Changing a nanobody against a Mucilaginibacter DUF3823 protein

The target is a DUF3823 domain-containing protein from Mucilaginibacter: MKKISLLAILFMPALFFTGCKKSSTNSPVAPASADSYLPVTAGSSWDYYAQVAGYTDTISIRMTGSTTKINGSDFFTATGVSHFNKAIVENFYEANHLYIERYTIGGDVYATNIDVVLLNDTLAAGHTFTATVTAIGGIDVQPMRIINTTVEKNITKVVGGKSFSGVIHTRVQLQDDSGSGFETNSIYDYFMVKGVGIIEMDSSAPGGAVDETQTIMNYTVK

The starting nanobody, numbered sequentially along its chain: QVKLQESGGGLVQPGGSLRLSCASSVPISRFFLLGWYRQAPGKQRELVAGILKSGNTNYADSVKGRFTISRDDAKNTVFLQMNSLTTEDTAVYYCNAKRMSLGGDYNYWGQGTQVTVSS

Predicted complex (target, then binder):
């Protein structure tokens, strides 16, 4: 059974919702892209230049327009490729100002899924919250939680020679407990732009310099 | 649970050599990328060397030609051979293993082993 963070739970009861909008749709209607920090409209696509521990990659991702039901909620599915991963599948939840990514850790029989809040765009700069993360599948992960901080809002950032305004910077500290209490495993910094999506992700060790980056090269938002 | 345990650190004179080992509680073939990081007093943790499942290696400029990373999948162990050590190599050395994930790779860390290079 997967546990959704407290913020995501805001939606759970309604999700059994009735909903069952059964009728009307054989595919979900994507939220308006101009109002979204992570557009999910079918055909939207992004290309990233990636560096990890001195190795380089190029990642291409495209929203399919399909959804995957996770704990009663529709997650929008994207597919993609990179040099290191020829069969990328990502699932994103977006509703009510909340943006959640389903991370799939590994690509083998031990793969584990966790749901991570990337952004709640209603929170003020400086706001920090802790959310429990329930891992599903796999045996290679420990108990986990995140600490999410809205670091800055409405900033300007140059990425790939292009200037982006209205950027929200969030920091996600992913923590795990290997038997002696929670310690930070990784620190992720996300830079997200309304109408565009993620323009940069940086990852670092605790107390360390950035050793993984993904920076936007090209995008098409539908 | 995945655990990484470093060994082989210690005190060594300049010009000396050490070999670090990192034992994994699970097969190291599960990890996309294995590596060694170090953190000297007052400095940020930095990459020293990495090795992919394919055996492809990568090194920080400061250690190229002196350090060699290797892996032994049958023993679930990754190694760092450190030659021609200088006082600037004094640090705590950490083993790292990354499992591939798109939103940012998932990391496992060892507890660290101290390397001290002094006269």
């Amino acid at each position: 059974m997967k546990k959704i963070s407290l913020l995501a739970i805001l939606f759970m009861p309604a999700l059994f919702f009735t909903g069952c909008k059964k009728s009307s749709t054989n595919s979900p209607v994507a939220p308006a892209s101009a109002d979204s920090y992570l557009p999910v409209t079918a055909g939207s696509s992004w290309d990233y230049y990636a560096q990890v521990a001195g190795y380089t990659d190029t990642i291409s991702i495209r929203m399919t327009g399909s959804t995957t039901k996770i704990n009663g909620s529709d997650f929008f599915t994207a597919t993609g490729v990179s040099h290191f991963n020829k069969a990328i599948v990502e699932n994103f939840y977006e509703a009510n100002h909340l943006y959640i990514e389903r991370y799939t850790i590994g690509g083998d029989v031990y793969a584990t899924n966790i749901d991570v809040v990337l952004l709640n765009d209603t929170l003020a700069a400086g706001h920090t919250f802790t959310a429990t993360v329930t891992a599903i599948g796999g045996i290679d992960v420990q108990p986990m939680r995140i600490i999410n901080t809205t670091v800055e809002k409405n900033i300007t950032k140059v990425v790939g020679g292009k200037s982006f305004s209205g950027v929200i910077h969030t920091r996600v500290q992913l923590q795990d407990d290997s038997g002696s209490g929670f310690e930070t495993n990784s620190i992720y910094d996300y830079f997200m732009v309304k109408g565009v999506g993620i323009i940069e992700m940086d990852s670092s060790a605790p107390g360390g310099a950035v050793d993984e980056t993904q920076t936007i090269m090209n995008y098409t938002v539908k | 649970q995945v655990k990484l345990q470093e060994s082989g650190g210690g005190l060594v004179q300049p010009g000396g050599s050490l070999r670090l080992s990192c034992a994994s509680s699970v097969p190291i073939s599960r990890f996309f990328l294995l590596g060694w990081y170090r953190q000297a007093p007052g400095k940020q943790r930095e990459l020293v060397a990495g090795i992919l499942k394919s055996g492809n290696t990568n090194y920080a400029d400061s250690v190229k030609g002196r350090f060699t990373i290797s892996r032994d999948d049958a023993k679930n162990t990754v190694f760092l051979q450190m030659n021609s050590l200088t006082t600037e190599d004094t640090a705590v050395y950490y083993c790292n293993a990354k499992r591939m994930s798109l939103g940012g790779d998932y990391n496992y860390w060892g507890q660290g082993t101290q390397v001290t290079v002094s006269s």

All structures and binding changes here are a model's predictions for each variant, not measurements.

What does Met100→Phe do in the binder's CDR3 loop?

Result: Predicted affinity decreases sharply. Met100 lies against target Phe84 and Asn85 and shares a backbone hydrogen bond with target Gly106. Phe100 instead meets target Ala50, Val52, Asp57 and Ile59, and the pose shifts, taking binder Val2 and Arg30 off target Asp140. In this version of the loop, the rigid ring seems hard to accommodate.

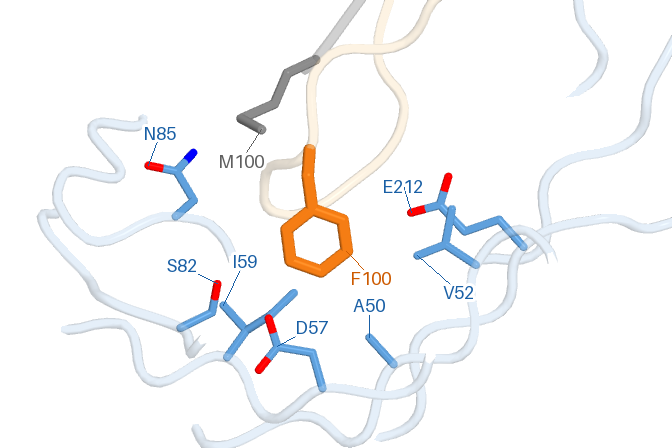
Met100→Phe, with the old side chain gray, the new one orange, and target residues including Val52, Asp57 and Ile59 blue. Each close-up shows one of several predicted models, with close polar atoms joined by dashes; only those that persist from model to model count as bonds in the text.

How does Tyr106→Phe, also in CDR3, fare?

Result: The variant is a much poorer predicted binder. The ring still rests on target Ile105, Met144 and Leu174, but without its hydroxyl it cannot hydrogen-bond to target Asp176. Binder Arg30 also loses its salt bridge to target Asp140. The hydroxyl may help hold the starting loop in place.

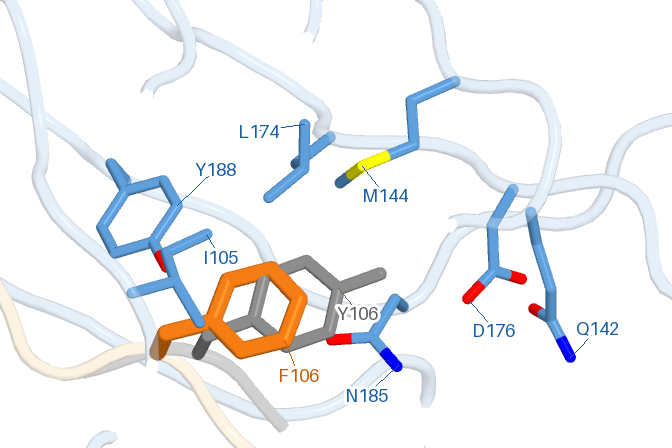
Tyr106→Phe among target Ile105, Met144, Leu174 and Asp176.

What about Ser101→Tyr/Tyr106→Leu/Tyr108→Gln in CDR3?

Result: Predicted affinity decreases. The binder docks differently, with Tyr101 against target Ala50, Ile59, Phe84 and Gln214, whereas the serine only grazed the target. Leu106 leaves the hydrophobic patch around target Met144 for Phe84, and Gln108 loses the tyrosine's hold on target Asp140. No single change can be blamed.

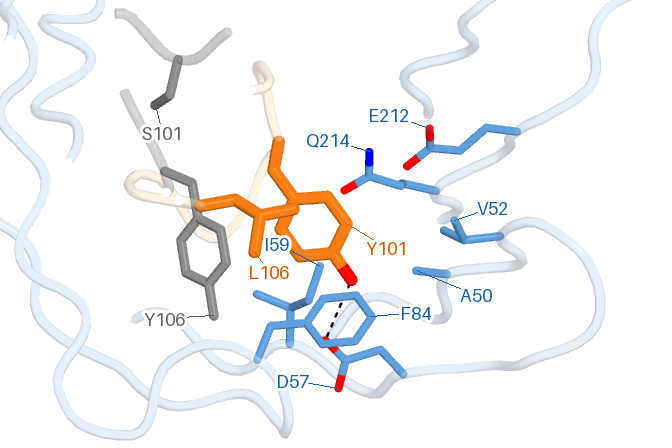
Ser101→Tyr/Tyr106→Leu near target Ile59, Phe84 and Gln214, with the earlier binder superimposed.

What happens with Leu102→Pro in CDR3?

Result: There is a large decrease in predicted affinity. Leu102 nestles among target Ile59, Ile61, Ile88 and Glu90, with a backbone hydrogen bond to Gln214. Pro102 touches target Tyr190 and Met201 in another pose. Proline's shorter reach and constrained backbone probably suit the original site badly.

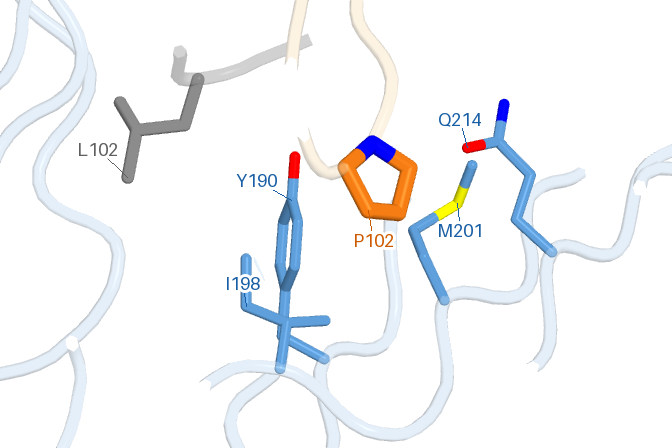
Leu102→Pro near target Tyr190 and Met201, with the earlier binder superimposed.

Does Lys53→Arg in CDR2 make a difference?

Result: Predicted affinity drops steeply. Lys53 has no stable target partner, while Arg53 reaches target Asn185 and Pro206 in a changed pose. The contacts do not explain why so conservative a change costs so much.

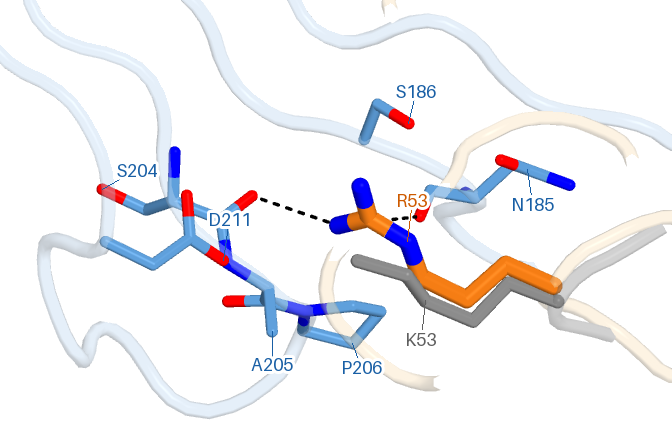
Lys53→Arg near target Asn185 and Pro206, with the earlier binder superimposed.

How does Asn58→Gly/Gly103→Ile, spanning CDR2 and CDR3, compare?

Result: This is a far poorer predicted binder. Gly58 gives up the asparagine's hydrogen bonds to target Ala53 and Tyr55. The binder sits differently, and its residue 103 trades backbone hydrogen bonds with target Tyr103 and Tyr190 for contact with target Tyr48 and Ile59. Either change, or both, could be responsible.

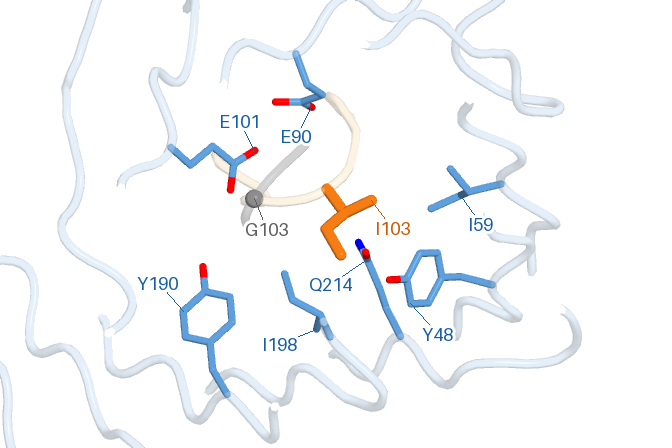
Gly103→Ile with target Tyr48, Ile59 and Tyr190.

What comes of Met100→Phe/Gly103→Leu/Tyr106→Phe in CDR3?

Result: Predicted affinity increases, and this variant replaces the starting sequence as the working design. Leu103 keeps the backbone bonds to target Tyr103 and Tyr190 and adds a side chain against target Ile61, Phe92, Glu101 and Ile198. Phe100 meets target Ser82, Asn85 and Ile88 while preserving the backbone bond to Gly106, and Phe106 stays on its hydrophobic patch.

Each phenylalanine was costly alone, so Leu103 may compensate by filling a largely nonpolar space, though no variant tests it separately.

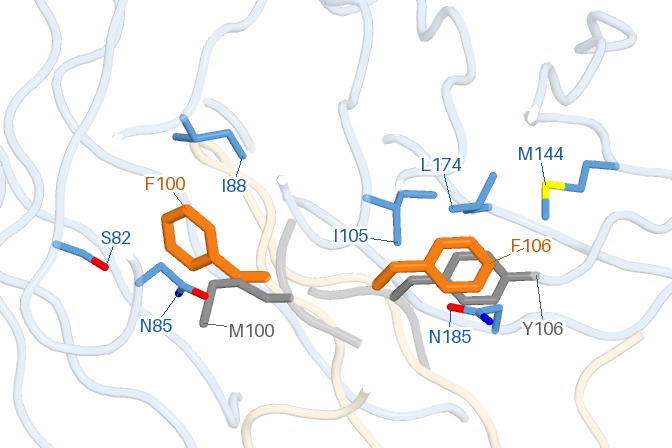
Met100→Phe/Tyr106→Phe with target Ser82, Ile88, Ile105 and Met144.

What does Gly50→Tyr in CDR2 do to the working design?

Result: It greatly decreases predicted affinity. The backbone of Gly50 hydrogen-bonds to target Tyr55, whereas Tyr50 ends up against target Ile139 in a different pose. A bulky ring plausibly blocks the close approach that glycine allows.

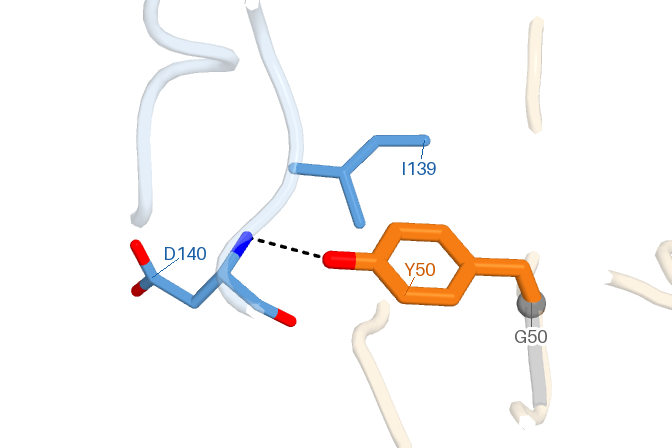
Gly50→Tyr near target Ile139 and Asp140, with the earlier binder superimposed.

How does Ser101→Arg in CDR3 fare?

Result: Predicted affinity is about the same, and the change is not kept. Ser101 hydrogen-bonds to target Glu90. Arg101 instead forms a salt bridge with target Glu101, lies against Tyr103 and hydrogen-bonds to Tyr190. Losses nearby may offset these gains, as binder Leu102 comes off target Ile88 and binder Leu103 loses its bond to target Tyr103.

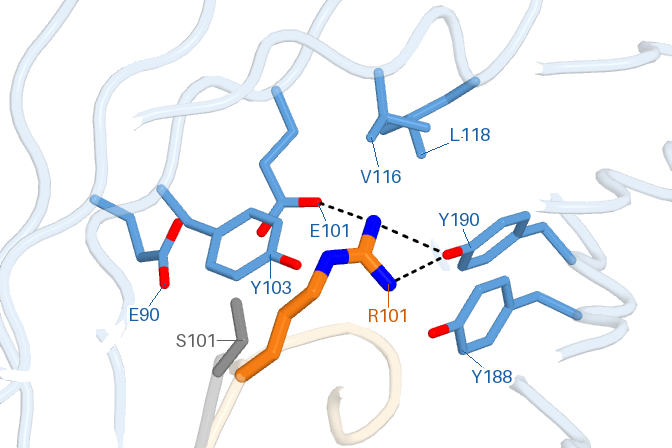
Ser101→Arg with target Glu90, Glu101, Tyr103 and Tyr190.

What about Leu52→Ser/Phe106→Ile, in CDR2 and CDR3?

Result: The pair makes a much poorer predicted binder. Leu52 covers target Tyr55 and Phe84, but in the variant's altered pose Ser52 only brushes target Asp140. Ile106 sits by target Val52 and Glu212, away from the phenylalanine's patch. Shrinking two hydrophobic anchors is a likely cause, though their shares are unknown.

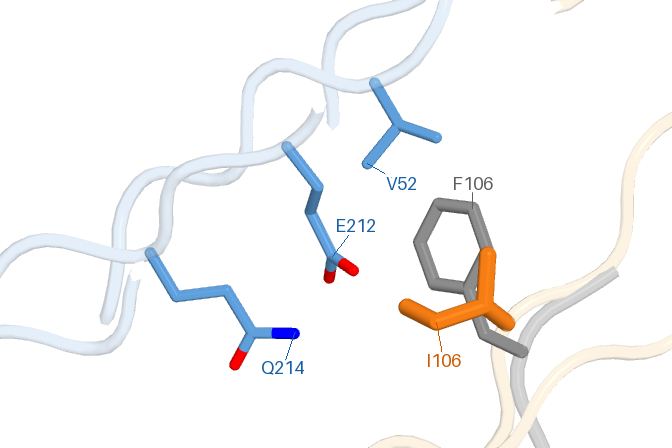
Phe106→Ile near target Val52 and Glu212, with the earlier binder superimposed.

What follows from Leu33→Ile in CDR1?

Result: Predicted affinity is essentially unchanged, so Leu33 stays. Isoleucine keeps the contact with target Tyr55 and adds Val52 and Ala53, while binder Arg45 loses a backbone bond to target Ala209. Either nonpolar shape appears to fit here.

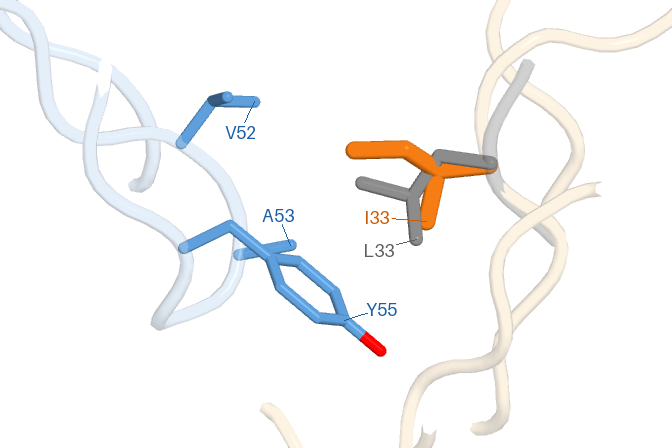
Leu33→Ile with target Val52, Ala53 and Tyr55.

How does Leu52→Phe/Asn56→Ser/Leu102→Asn, across CDR2 and CDR3, compare?

Result: Predicted affinity decreases greatly. In the working design, Leu52 and Asn56 both engage target Tyr55, and Leu102 lies among target Ile61, Gly80, Ile88 and Glu90. The variant cannot be placed reliably, so its contacts are unknown. A polar amide may be ill suited to the Leu102 site, but the CDR2 changes could also contribute.

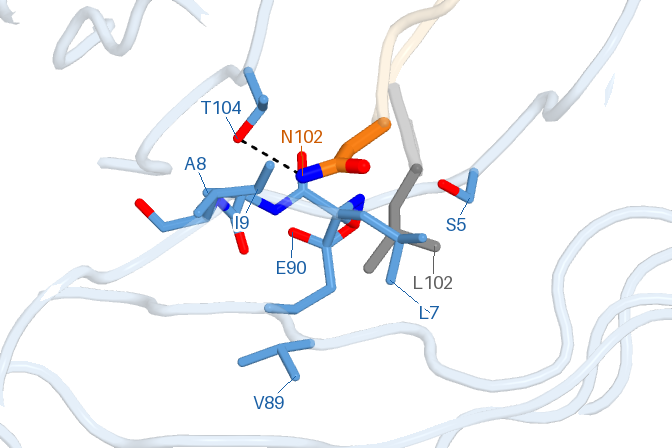
Leu102→Asn, drawn with target residues including Val89, Glu90 and Thr104.

What happens with Asp105→Ser in CDR3?

Result: The variant is a better predicted binder and becomes the working design. Asp105 holds a negative charge close to target Glu212, which is also negative. Ser105 keeps the backbone bonds to target Tyr188 and Glu212 and adds a side-chain hydrogen bond to that glutamate. Exchanging repulsion for a hydrogen bond probably explains the gain.

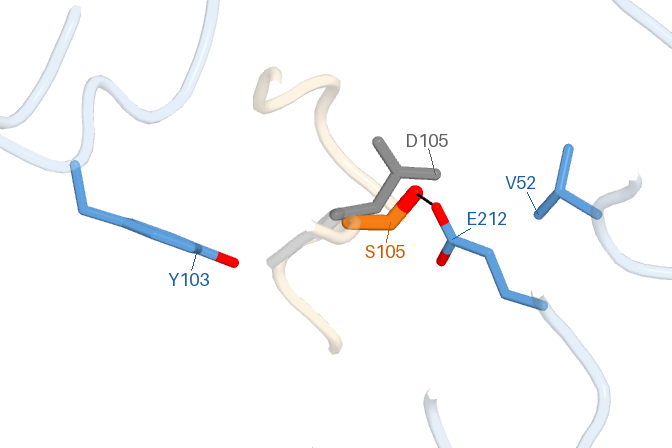
Asp105→Ser with target Val52, Tyr103 and Glu212.

What does Ser54→Asp/Ser101→Arg, in CDR2 and CDR3, do?

Result: Predicted affinity increases, and both changes are kept. Binder residue 54 has no lasting target contact before or after. Arg101 gives up the serine's bond to the backbone of target Thr104, stays against target Tyr103, and gains a salt bridge to target Glu101 and a hydrogen bond to Tyr190.

Arginine alone made little difference earlier. The gain could reflect the presence of binder Ser105, an indirect effect of Asp54, or both.

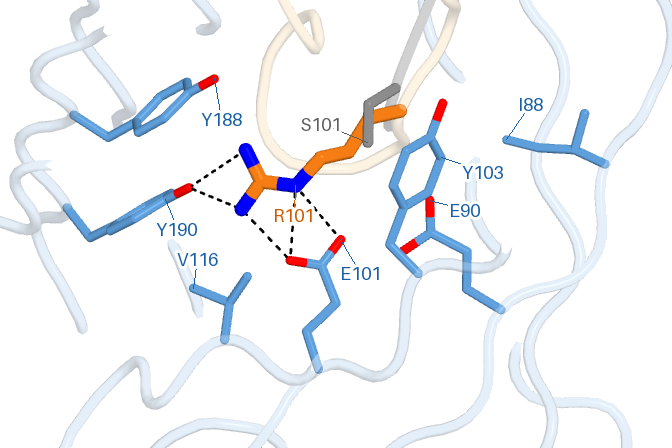
Ser101→Arg among target Glu101, Tyr103, Tyr188 and Tyr190.

The best design overall carries Ser54→Asp/Met100→Phe/Ser101→Arg/Gly103→Leu/Asp105→Ser/Tyr106→Phe. It is a far better predicted binder than the start, with a confidently modelled interface.

Its sequence is: QVKLQESGGGLVQPGGSLRLSCASSVPISRFFLLGWYRQAPGKQRELVAGILKDGNTNYADSVKGRFTISRDDAKNTVFLQMNSLTTEDTAVYYCNAKRFRLLGSFNYWGQGTQVTVSS

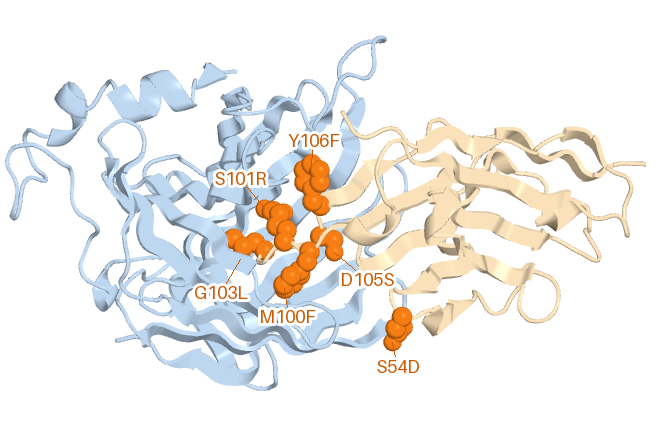
The final complex, with the target pale blue, the binder pale orange, and side chains that differ from the start as orange spheres.

What does this target want from a binder?

The predictions favor a CDR3 that lays hydrophobic side chains across the target's strands. Binder Phe100 and Leu102 sit by target Ile88, binder Leu103 by target Phe92 and Ile198, and an aromatic ring at binder position 106 on target Ile105, Met144 and Leu174. The two phenylalanines are favored as a set with Leu103, and neither is favored alone.

Near the target's glutamates, the predictions favor a small, neutral hydrogen-bond donor at binder position 105, facing Glu212. Arginine at binder position 101 complements target Glu101, although a gain appears only alongside Ser105 and Asp54. Outside CDR3, binder Gly50, Leu52, Asn56 and Asn58 gather around target Tyr55, joined by leucine or isoleucine at position 33.

The predictions argue against a negative charge at binder position 105, a bulky ring at 50, proline at 102 and arginine at 53. Variants with an aliphatic residue at 106, isoleucine at 103, asparagine at 102 or replacements at 52, 56 or 58 are also poorer predicted binders, though those changes appear only in combinations.